# Nanobody changes against Apilactobacillus acylphosphatase

Target, an acylphosphatase from Apilactobacillus: MKQTVKFIIKGKVQGVGFRWSTKNWADKINVKGYVQNLSDGSVKIVANIKDVNSFINGIKSLNNPFINIINIDYTLLNYKEYKTFSIKI

Starting nanobody (VHH): QVQLVESGGGLVQAGGSLRLSCAASGFTFPPIIEAWYRQAPGKEREWVAAILPSNGEKKYADSVKGRFTISRDNAKNTVYLQMNSLKPEDTAVYYCYVFSRKLYWGQGTQVTVSA

Backbone model:
């Protein structure tokens, strides 16, 4: 039932604490994977999750005054089990 | 150990000014977001002003725009809230908020604005 899902988060999401907010939240709910800034200004999340819509709602809840999410797209990947949630350079 | 020490609160008449300070120490990593929140009696804590130290960008709640200014002193690692044209509805405990990989709160400083 758990899948490996890639999310691409567009908006004002780099340099505003989004990666650390994601890691802290993922650790709290015991989700494994990684979060990474991409060169085009978007953020990639790859995560082992059971419910995509629940995870998207959680991502949207990672707000502070400077975060502004405009779009979230996702794609299923071949399953890969992650053991931790990390910030990938 | 991370410490946030607020100061500058007090009693002031409406129309007056106060400057709050939050001296930060003990951080291993630079702050990502610094902010002020406030909580009036019987109400939920609300955001007032925020600054992004990396580029100096600032944001304000609508209720304080034009009256309050957030700023920081990089050398002292201190965040300020200049509060002008104070109103009785600004009465609250004001909290320093710093996000640096984790979220840290100060103990709060009381601001009381008399009519």
């Amino acid at each position: 039932m758990k899948q490996t899902v890639k999310f691409i988060i567009k908006g004002k999401v780099q340099g505003v604490g989004f990666r650390w907010s994601t890691k802290n939240w993922a650790d709290k709910i015991n989700v494994k994977g990684y979060v990474q800034n991409l060169s085009d200004g978007s953020v990639k999340i790859v995560a082992n999750i059971k419910d995509v819509n629940s995870f998207i709602n959680g991502i949207k809840s990672l707000n502070n005054p400077f975060i502004n999410i405009i779009n979230i797209d996702y794609t299923l990947l071949n399953y890969k089990e992650y053991k931790t949630f990390s910030i990938k350079i | 150990q991370v410490q946030l020490v607020e100061s500058g609160g007090g009693l002031v008449q409406a129309g007056g000014s106060l400057r709050l300070s939050c001296a930060a120490s003990g951080f291993t990593f630079p702050p990502i977001i610094e902010a002020w929140y406030r909580q009036a009696p019987g109400k939920e804590r609300e955001w007032v002003a925020a600054i992004l130290p990396s580029n100096g960008e600032k944001k304000y709640a609508d209720s304080v725009k034009g009256r309050f200014t957030i700023s920081r002193d990089n050398a002292k690692n201190t965040v300020y809230l200049q509060m002008n044209s104070l109103k009785p509805e600004d009465t609250a405990v004001y909290y320093c908020y710093v996000f640096s990989r984790k979220l840290y709160w100060g103990q709060g400083t009381q601001v009381t604005v008399s009519a």

Residues are numbered sequentially along each chain, not by an antibody scheme. The site spanned the target's strand residue Lys12, helical residues Trp20, Ser21 and Asn24, and loop stretches Gly15–Gly17 and Asn64–Phe66. The nanobody met it with all three binding loops (CDRs) and framework Trp47.

All structures, and all gains or losses in binding, were computed rather than measured. Each design was made from and compared with the baseline, the best design up to that point. Below, residues belong to the binder unless assigned to the target.

## p.Ala50Pro and p.Glu57Val

With p.Ala50Pro and p.Glu57Val in CDR2, the modelled complex seemed more loosely bound. Pro50 kept alanine's contacts with target Pro65 and Phe66. Uncharged Val57, however, lost glutamate's salt bridge to target Lys12 and only grazed target Phe66, a plausible cost. Ile33 also left target Asn64.

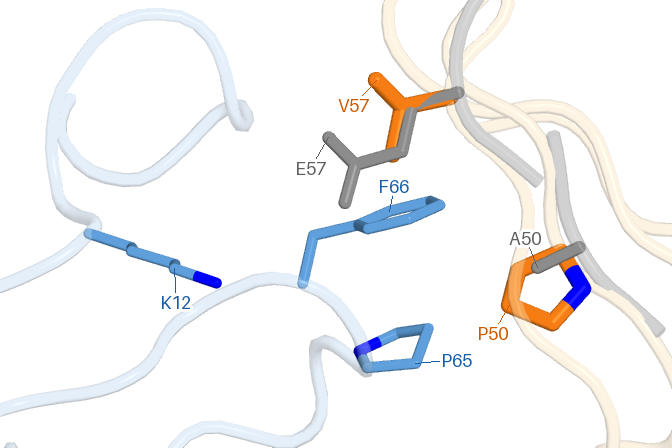
p.Ala50Pro and p.Glu57Val beside target Lys12, Pro65 and Phe66, with old side chains gray, new ones orange and target residues blue. These views use one predicted model apiece and draw its polar contacts as dashes; the description keeps to bonds found in a majority of the models.

## p.Glu57Gln and p.Phe99Asn

Introducing p.Glu57Gln and p.Phe99Asn was predicted to weaken binding. Gln57 still touched target Phe66 but lacked the charge for a salt bridge. In CDR3, Phe99 had lain against target Gly17, Trp20 and Ser21, whereas small, polar Asn99 only hydrogen-bonded to that glycine's backbone. Arg101 also lost its backbone hydrogen bond to target Asn24.

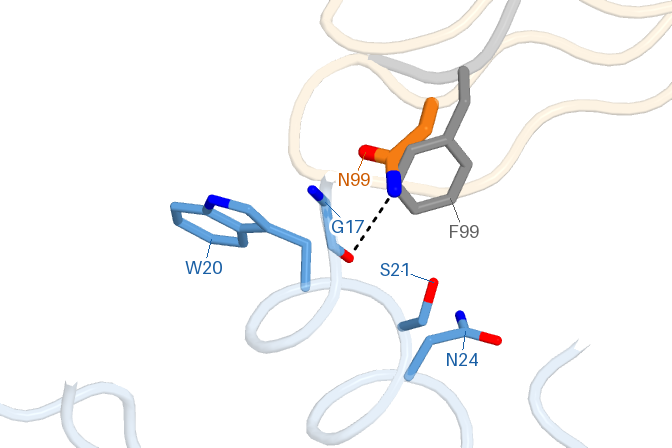
p.Phe99Asn with target Gly17, Trp20, Ser21 and Asn24.

## p.Leu52Ser, p.Lys59Trp and p.Arg101Tyr

It seemed that p.Leu52Ser, p.Lys59Trp and p.Arg101Tyr left predicted affinity much lower. No reliable pose emerged, so the new contacts were unknown. Leu52 and Lys59 had both rested against target Phe66, with Lys59 also hydrogen-bonding to the backbone of target Pro65, while Arg101 had engaged target Trp20 and Asn24. Disturbing both patches may have been too much.

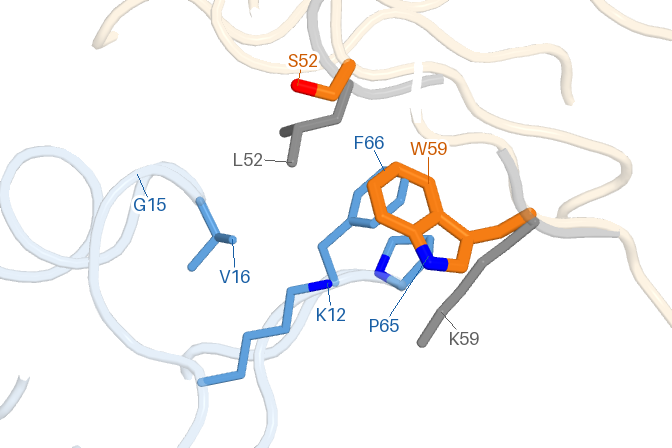
p.Lys59Trp and p.Leu52Ser, overlaid on the baseline pose, near target Pro65 and Phe66.

## p.Glu57Ser and p.Lys102His

Computationally, the binder carrying p.Glu57Ser and p.Lys102His bound less favorably than the baseline. Ser57 touched target Phe66 but could not pair charges with target Lys12. Position 102 only brushed target Asn24, before and after. Lys59's hydrogen bond and Ile32's contact with target Val16 also disappeared.

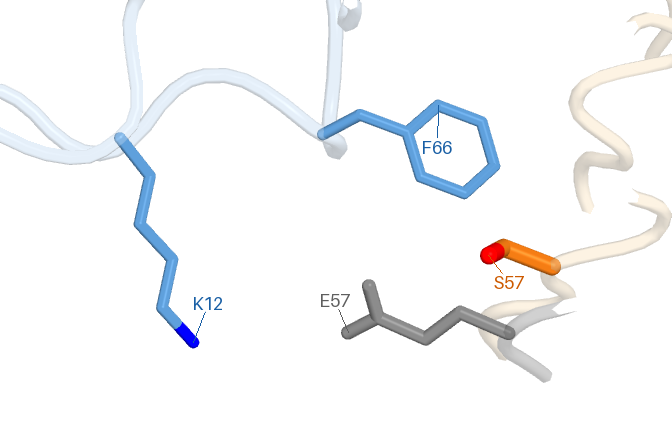
p.Glu57Ser with target Lys12 and Phe66.

## p.Leu52Glu, p.Ser54Ala and p.Glu57Pro

With p.Leu52Glu, p.Ser54Ala and p.Glu57Pro, the modelled complex seemed far more loosely bound and had no dependable pose. Ser54 had made no lasting contact. The likelier problems were a charge where leucine had met target Phe66, and a rigid proline replacing the partner of target Lys12.

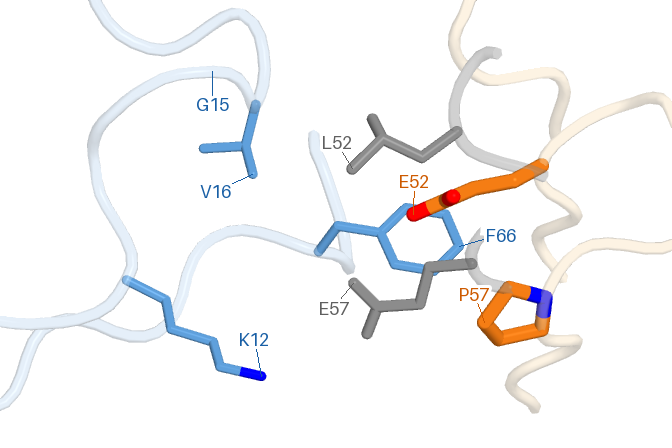
p.Leu52Glu and p.Glu57Pro with target Lys12, Val16 and Phe66.

## p.Leu52Ile, p.Ser54Trp and p.Lys59His

Introducing p.Leu52Ile, p.Ser54Trp and p.Lys59His was expected to weaken binding greatly, and the binder could not be placed reliably. Isoleucine is hydrophobic like leucine but branches earlier, histidine lacks lysine's reach toward the backbone of target Pro65, and tryptophan adds bulk. Any of these could have mattered.

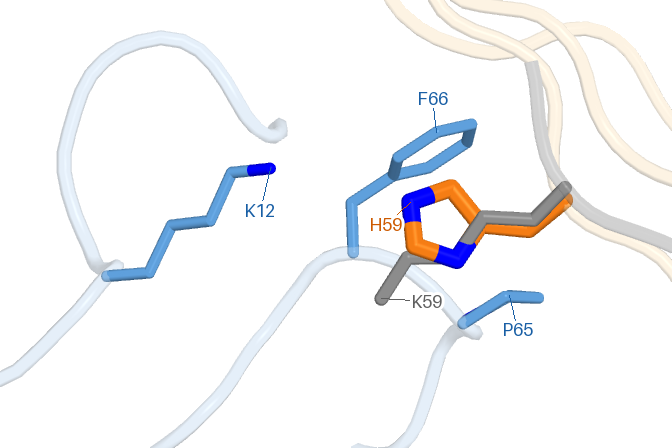
p.Lys59His with target Lys12, Pro65 and Phe66.

## p.Pro31Ile and p.Gly56Asp

It seemed that p.Pro31Ile in CDR1 and p.Gly56Asp in CDR2 left predicted affinity higher. Neither position touched the target consistently, before or after, so contacts did not explain this. Replacing proline or glycine alters backbone freedom, which may have helped position neighboring Ile32 and Glu57. This design became the baseline.

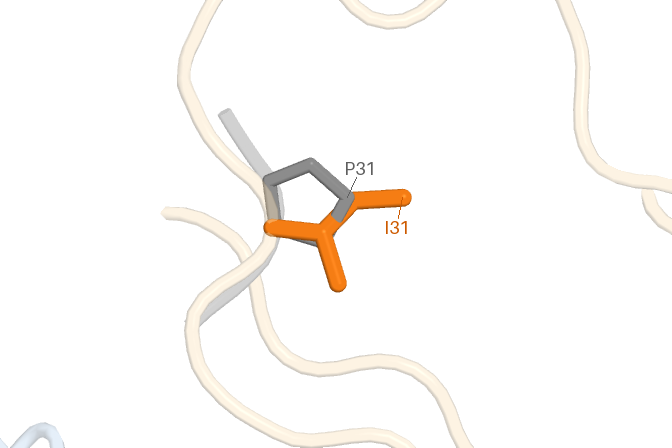
p.Pro31Ile, with no target residue near enough to draw.

## p.Ile32Leu, p.Lys58Ile and p.Lys102Gly

Computationally, the binder carrying p.Ile32Leu, p.Lys58Ile and p.Lys102Gly bound far less favorably than the baseline. Position 32 moved from target Val16 and Gly17 to Trp20, while 58 stayed off the interface and 102 at its edge. Ala50 lost target Pro65, Phe99 lost target Gly17, and Phe29 and Tyr37 gained contacts, suggesting that the binder had shifted.

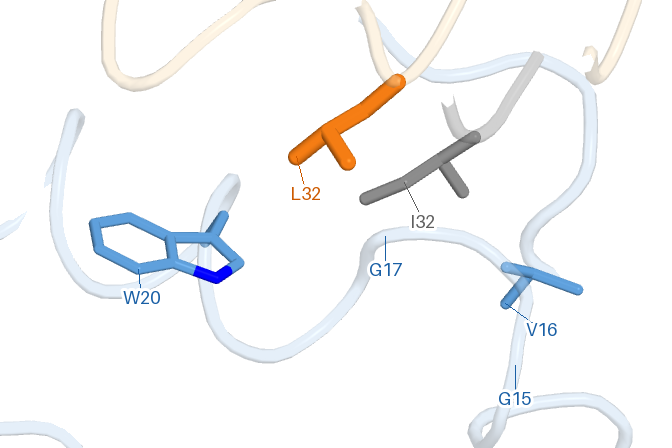
p.Ile32Leu with target Val16, Gly17 and Trp20.

## p.Ala50Trp and p.Phe99Leu

With p.Ala50Trp and p.Phe99Leu, the modelled complex seemed much more loosely bound. Leu99 retained contact with target Gly17 and Trp20. Trp50 added target Asn64 to alanine's contacts, but Ile33 lost both target Asn64 and Phe66. The large ring may have crowded that loop.

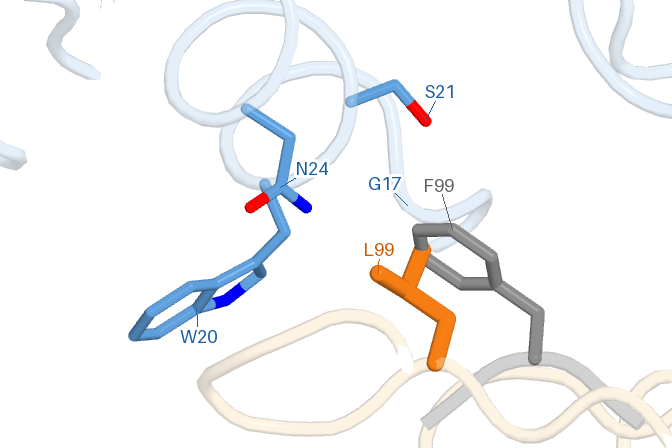
p.Phe99Leu with target Gly17, Trp20, Ser21 and Asn24.

## p.Ile32Leu, p.Pro53Leu and p.Asn55Ile

Introducing p.Ile32Leu, p.Pro53Leu and p.Asn55Ile was predicted to improve binding. This time Leu32 stayed on target Val16, though it lost target Gly17, and positions 53 and 55 remained without lasting contacts. Ile33 left target Asn64, while Tyr97 gained packing against target Asn63 and Pro65 and a hydrogen bond to the former's backbone. No single change could be credited, and all three entered the baseline.

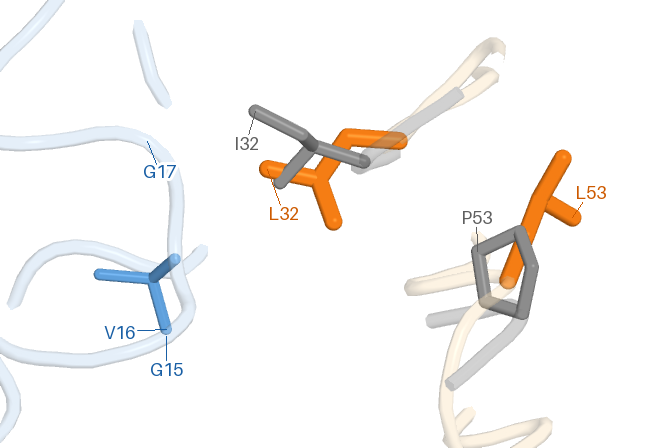
p.Ile32Leu and p.Pro53Leu with target Gly15, Val16 and Gly17.

## p.Ile33Leu, p.Leu52Val and p.Glu57Gln

It seemed that p.Ile33Leu, p.Leu52Val and p.Glu57Gln left predicted affinity far lower, with no trustworthy pose. All three original residues had touched target Phe66, and in this baseline Leu52 also reached target Val16. Though individually conservative, the changes reshaped the ring's surroundings and removed the charge facing target Lys12.

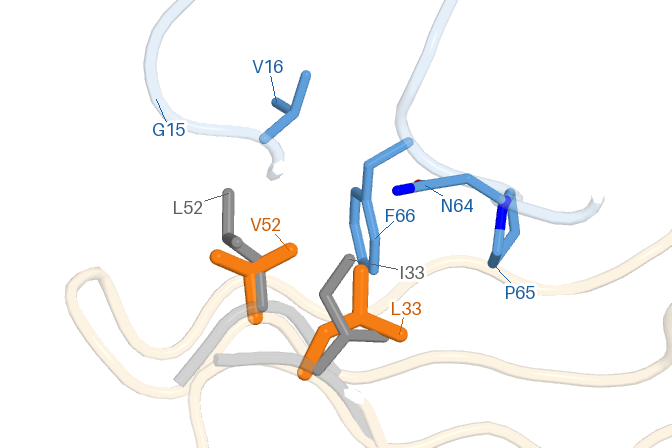
p.Ile33Leu and p.Leu52Val, overlaid on the baseline pose, near target Val16 and Phe66.

## p.Leu32Tyr and p.Lys59Met

Computationally, the binder carrying p.Leu32Tyr and p.Lys59Met bound much less favorably than the baseline, and its placement was uncertain. Methionine resembles lysine's stalk but lacks the amine that can bond to the backbone of target Pro65. Tyrosine may also have been too large beside target Val16.

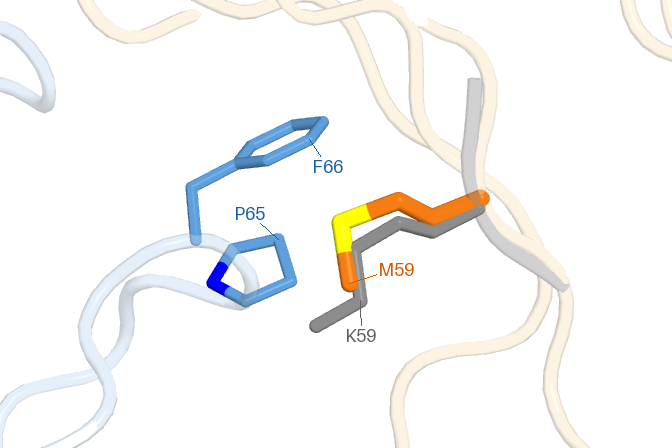
p.Lys59Met, overlaid on the baseline pose, near target Pro65 and Phe66.

## p.Leu52Lys and p.Glu57Ala

With p.Leu52Lys and p.Glu57Ala, the modelled complex seemed far more loosely bound and lacked a credible pose. A positive charge replaced the leucine touching target Val16 and Phe66, while the acid paired with target Lys12 was removed. Both probably suited this hydrophobic, lysine-edged patch poorly.

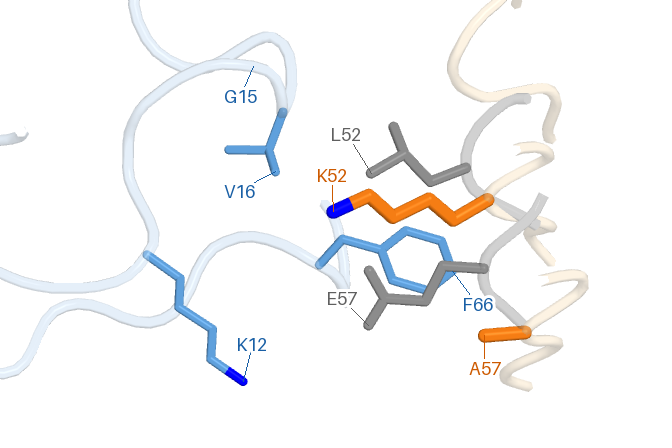
p.Leu52Lys and p.Glu57Ala with target Lys12, Val16 and Phe66.

## p.Leu32Ile and p.Phe99Leu

Introducing p.Leu32Ile and p.Phe99Leu was expected to leave binding about the same, and the baseline was kept. Leu99 held target Gly17 but gave up target Trp20 and Ser21, while Ile32 moved from target Val16 onto Trp20, perhaps compensating. Ala50 and Tyr97 lost target Pro65, but Tyr37 and Trp105 gained target Asn63, and Leu103 made a backbone hydrogen bond to target Asn24.

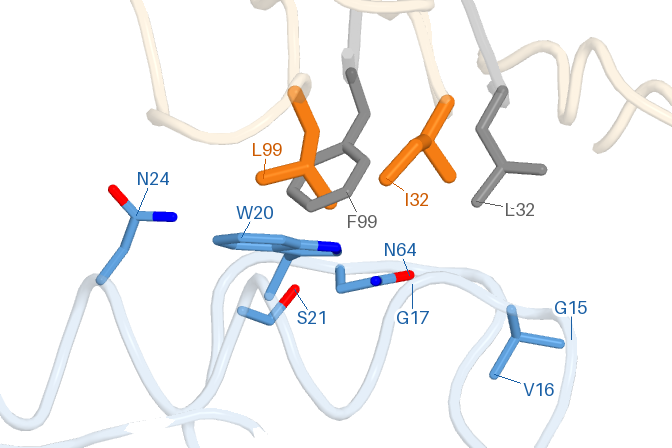
p.Phe99Leu and p.Leu32Ile with target Val16, Gly17, Trp20 and Ser21.

## p.Leu32Phe and p.Leu52His

It seemed that p.Leu32Phe and p.Leu52His left predicted affinity much lower, and no convincing pose was found. Both leucines had touched target Val16, and Leu52 also target Phe66. Flat, rigid rings, one of them polar, may have fitted poorly there.

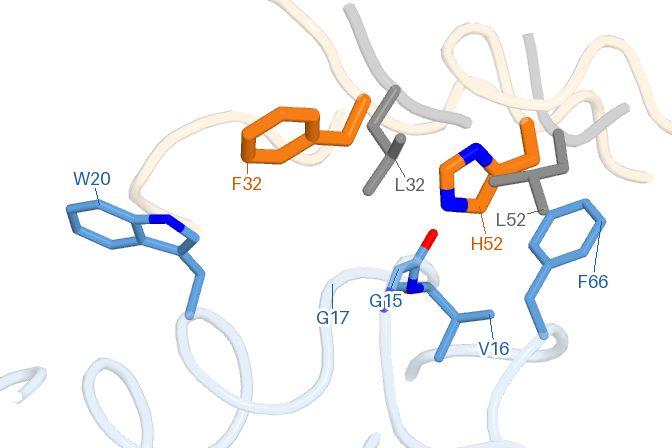
p.Leu52His and p.Leu32Phe with target Val16, Trp20 and Phe66.

## p.Leu32Lys, p.Leu52Arg and p.Arg101Lys

Computationally, the binder carrying p.Leu32Lys, p.Leu52Arg and p.Arg101Lys bound far less favorably than the baseline, without a reliable pose. Position 101, previously against target Trp20, kept its charge. The other changes put positive charges where leucines had met target Val16 and Phe66, and these would probably be costly to bury.

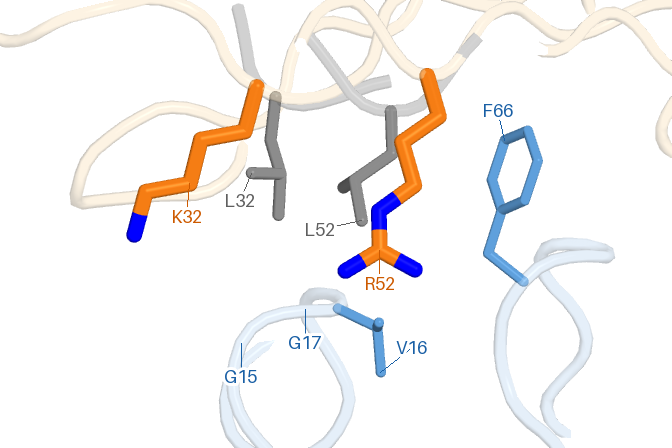
p.Leu52Arg and p.Leu32Lys with target Val16, Gly17 and Phe66.

## p.Glu57His and p.Arg101Met

With p.Glu57His and p.Arg101Met, the modelled complex seemed more loosely bound. Met101 preserved both the packing against target Trp20 and the hydrogen bond to target Asn24, which used the binder's backbone. His57 touched target Phe66 but lost the salt bridge, making it the likelier cause. Tyr97's contacts also disappeared.

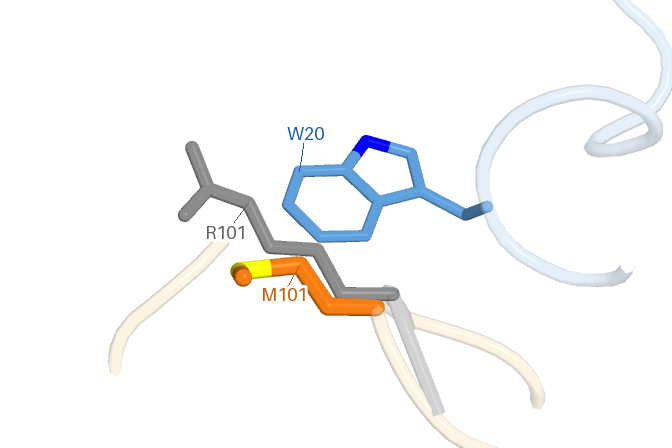
p.Arg101Met with target Trp20.

## p.Lys102Gly and p.Leu103Val

Introducing p.Lys102Gly and p.Leu103Val in CDR3 was predicted to improve binding. Position 102 still only skimmed target Asn24, and Val103 lost leucine's slight contact with target Asn63. Tyr97's contacts vanished here too, so they were apparently dispensable. The contacts did not account for the gain, though smaller residues may have relaxed the loop. Both changes were kept.

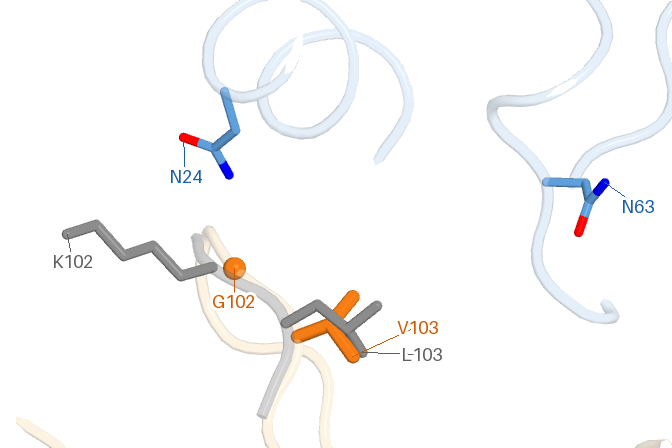
p.Lys102Gly and p.Leu103Val with target Asn24 and Asn63.

## Final design

The best design overall: QVQLVESGGGLVQAGGSLRLSCAASGFTFPILIEAWYRQAPGKEREWVAAILLSIDEKKYADSVKGRFTISRDNAKNTVYLQMNSLKPEDTAVYYCYVFSRGVYWGQGTQVTVSA

It carried p.Pro31Ile, p.Ile32Leu, p.Pro53Leu, p.Asn55Ile, p.Gly56Asp, p.Lys102Gly and p.Leu103Val. It was predicted to bind far better than the starting nanobody, with a confidently modelled interface.

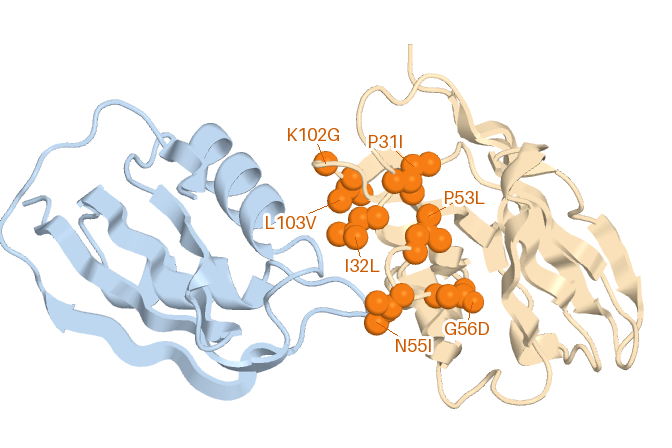
The whole final complex, with the target pale blue, the binder pale orange and side chains differing from the start as orange spheres.

## What this target wants from a binder

Changes were always made in groups, so these preferences are inferences. The predictions favored surrounding target Pro65 and Phe66 with hydrophobic Ile33, Trp47 and Leu52 and a small Ala50. They also favored two long, charged side chains: Glu57 for the salt bridge to target Lys12, and Lys59 for the hydrogen bond to the backbone of target Pro65. Every design replacing Leu52, Glu57 or Lys59 fared worse.

Around target Val16, Gly17 and Trp20, the predictions favored leucine or isoleucine at 32 and a hydrophobic residue at 99, where phenylalanine was retained and leucine was tolerated in one combination. Position 101 appeared to suit a long side chain such as arginine against target Trp20, with its backbone bonded to target Asn24.

The predictions argued against rings or positive charge at 32, bulk at 50 and any of the tested substitutes for Leu52. Gains came mostly with changes to loop positions that had little or no target contact, while the core contacts were left in place.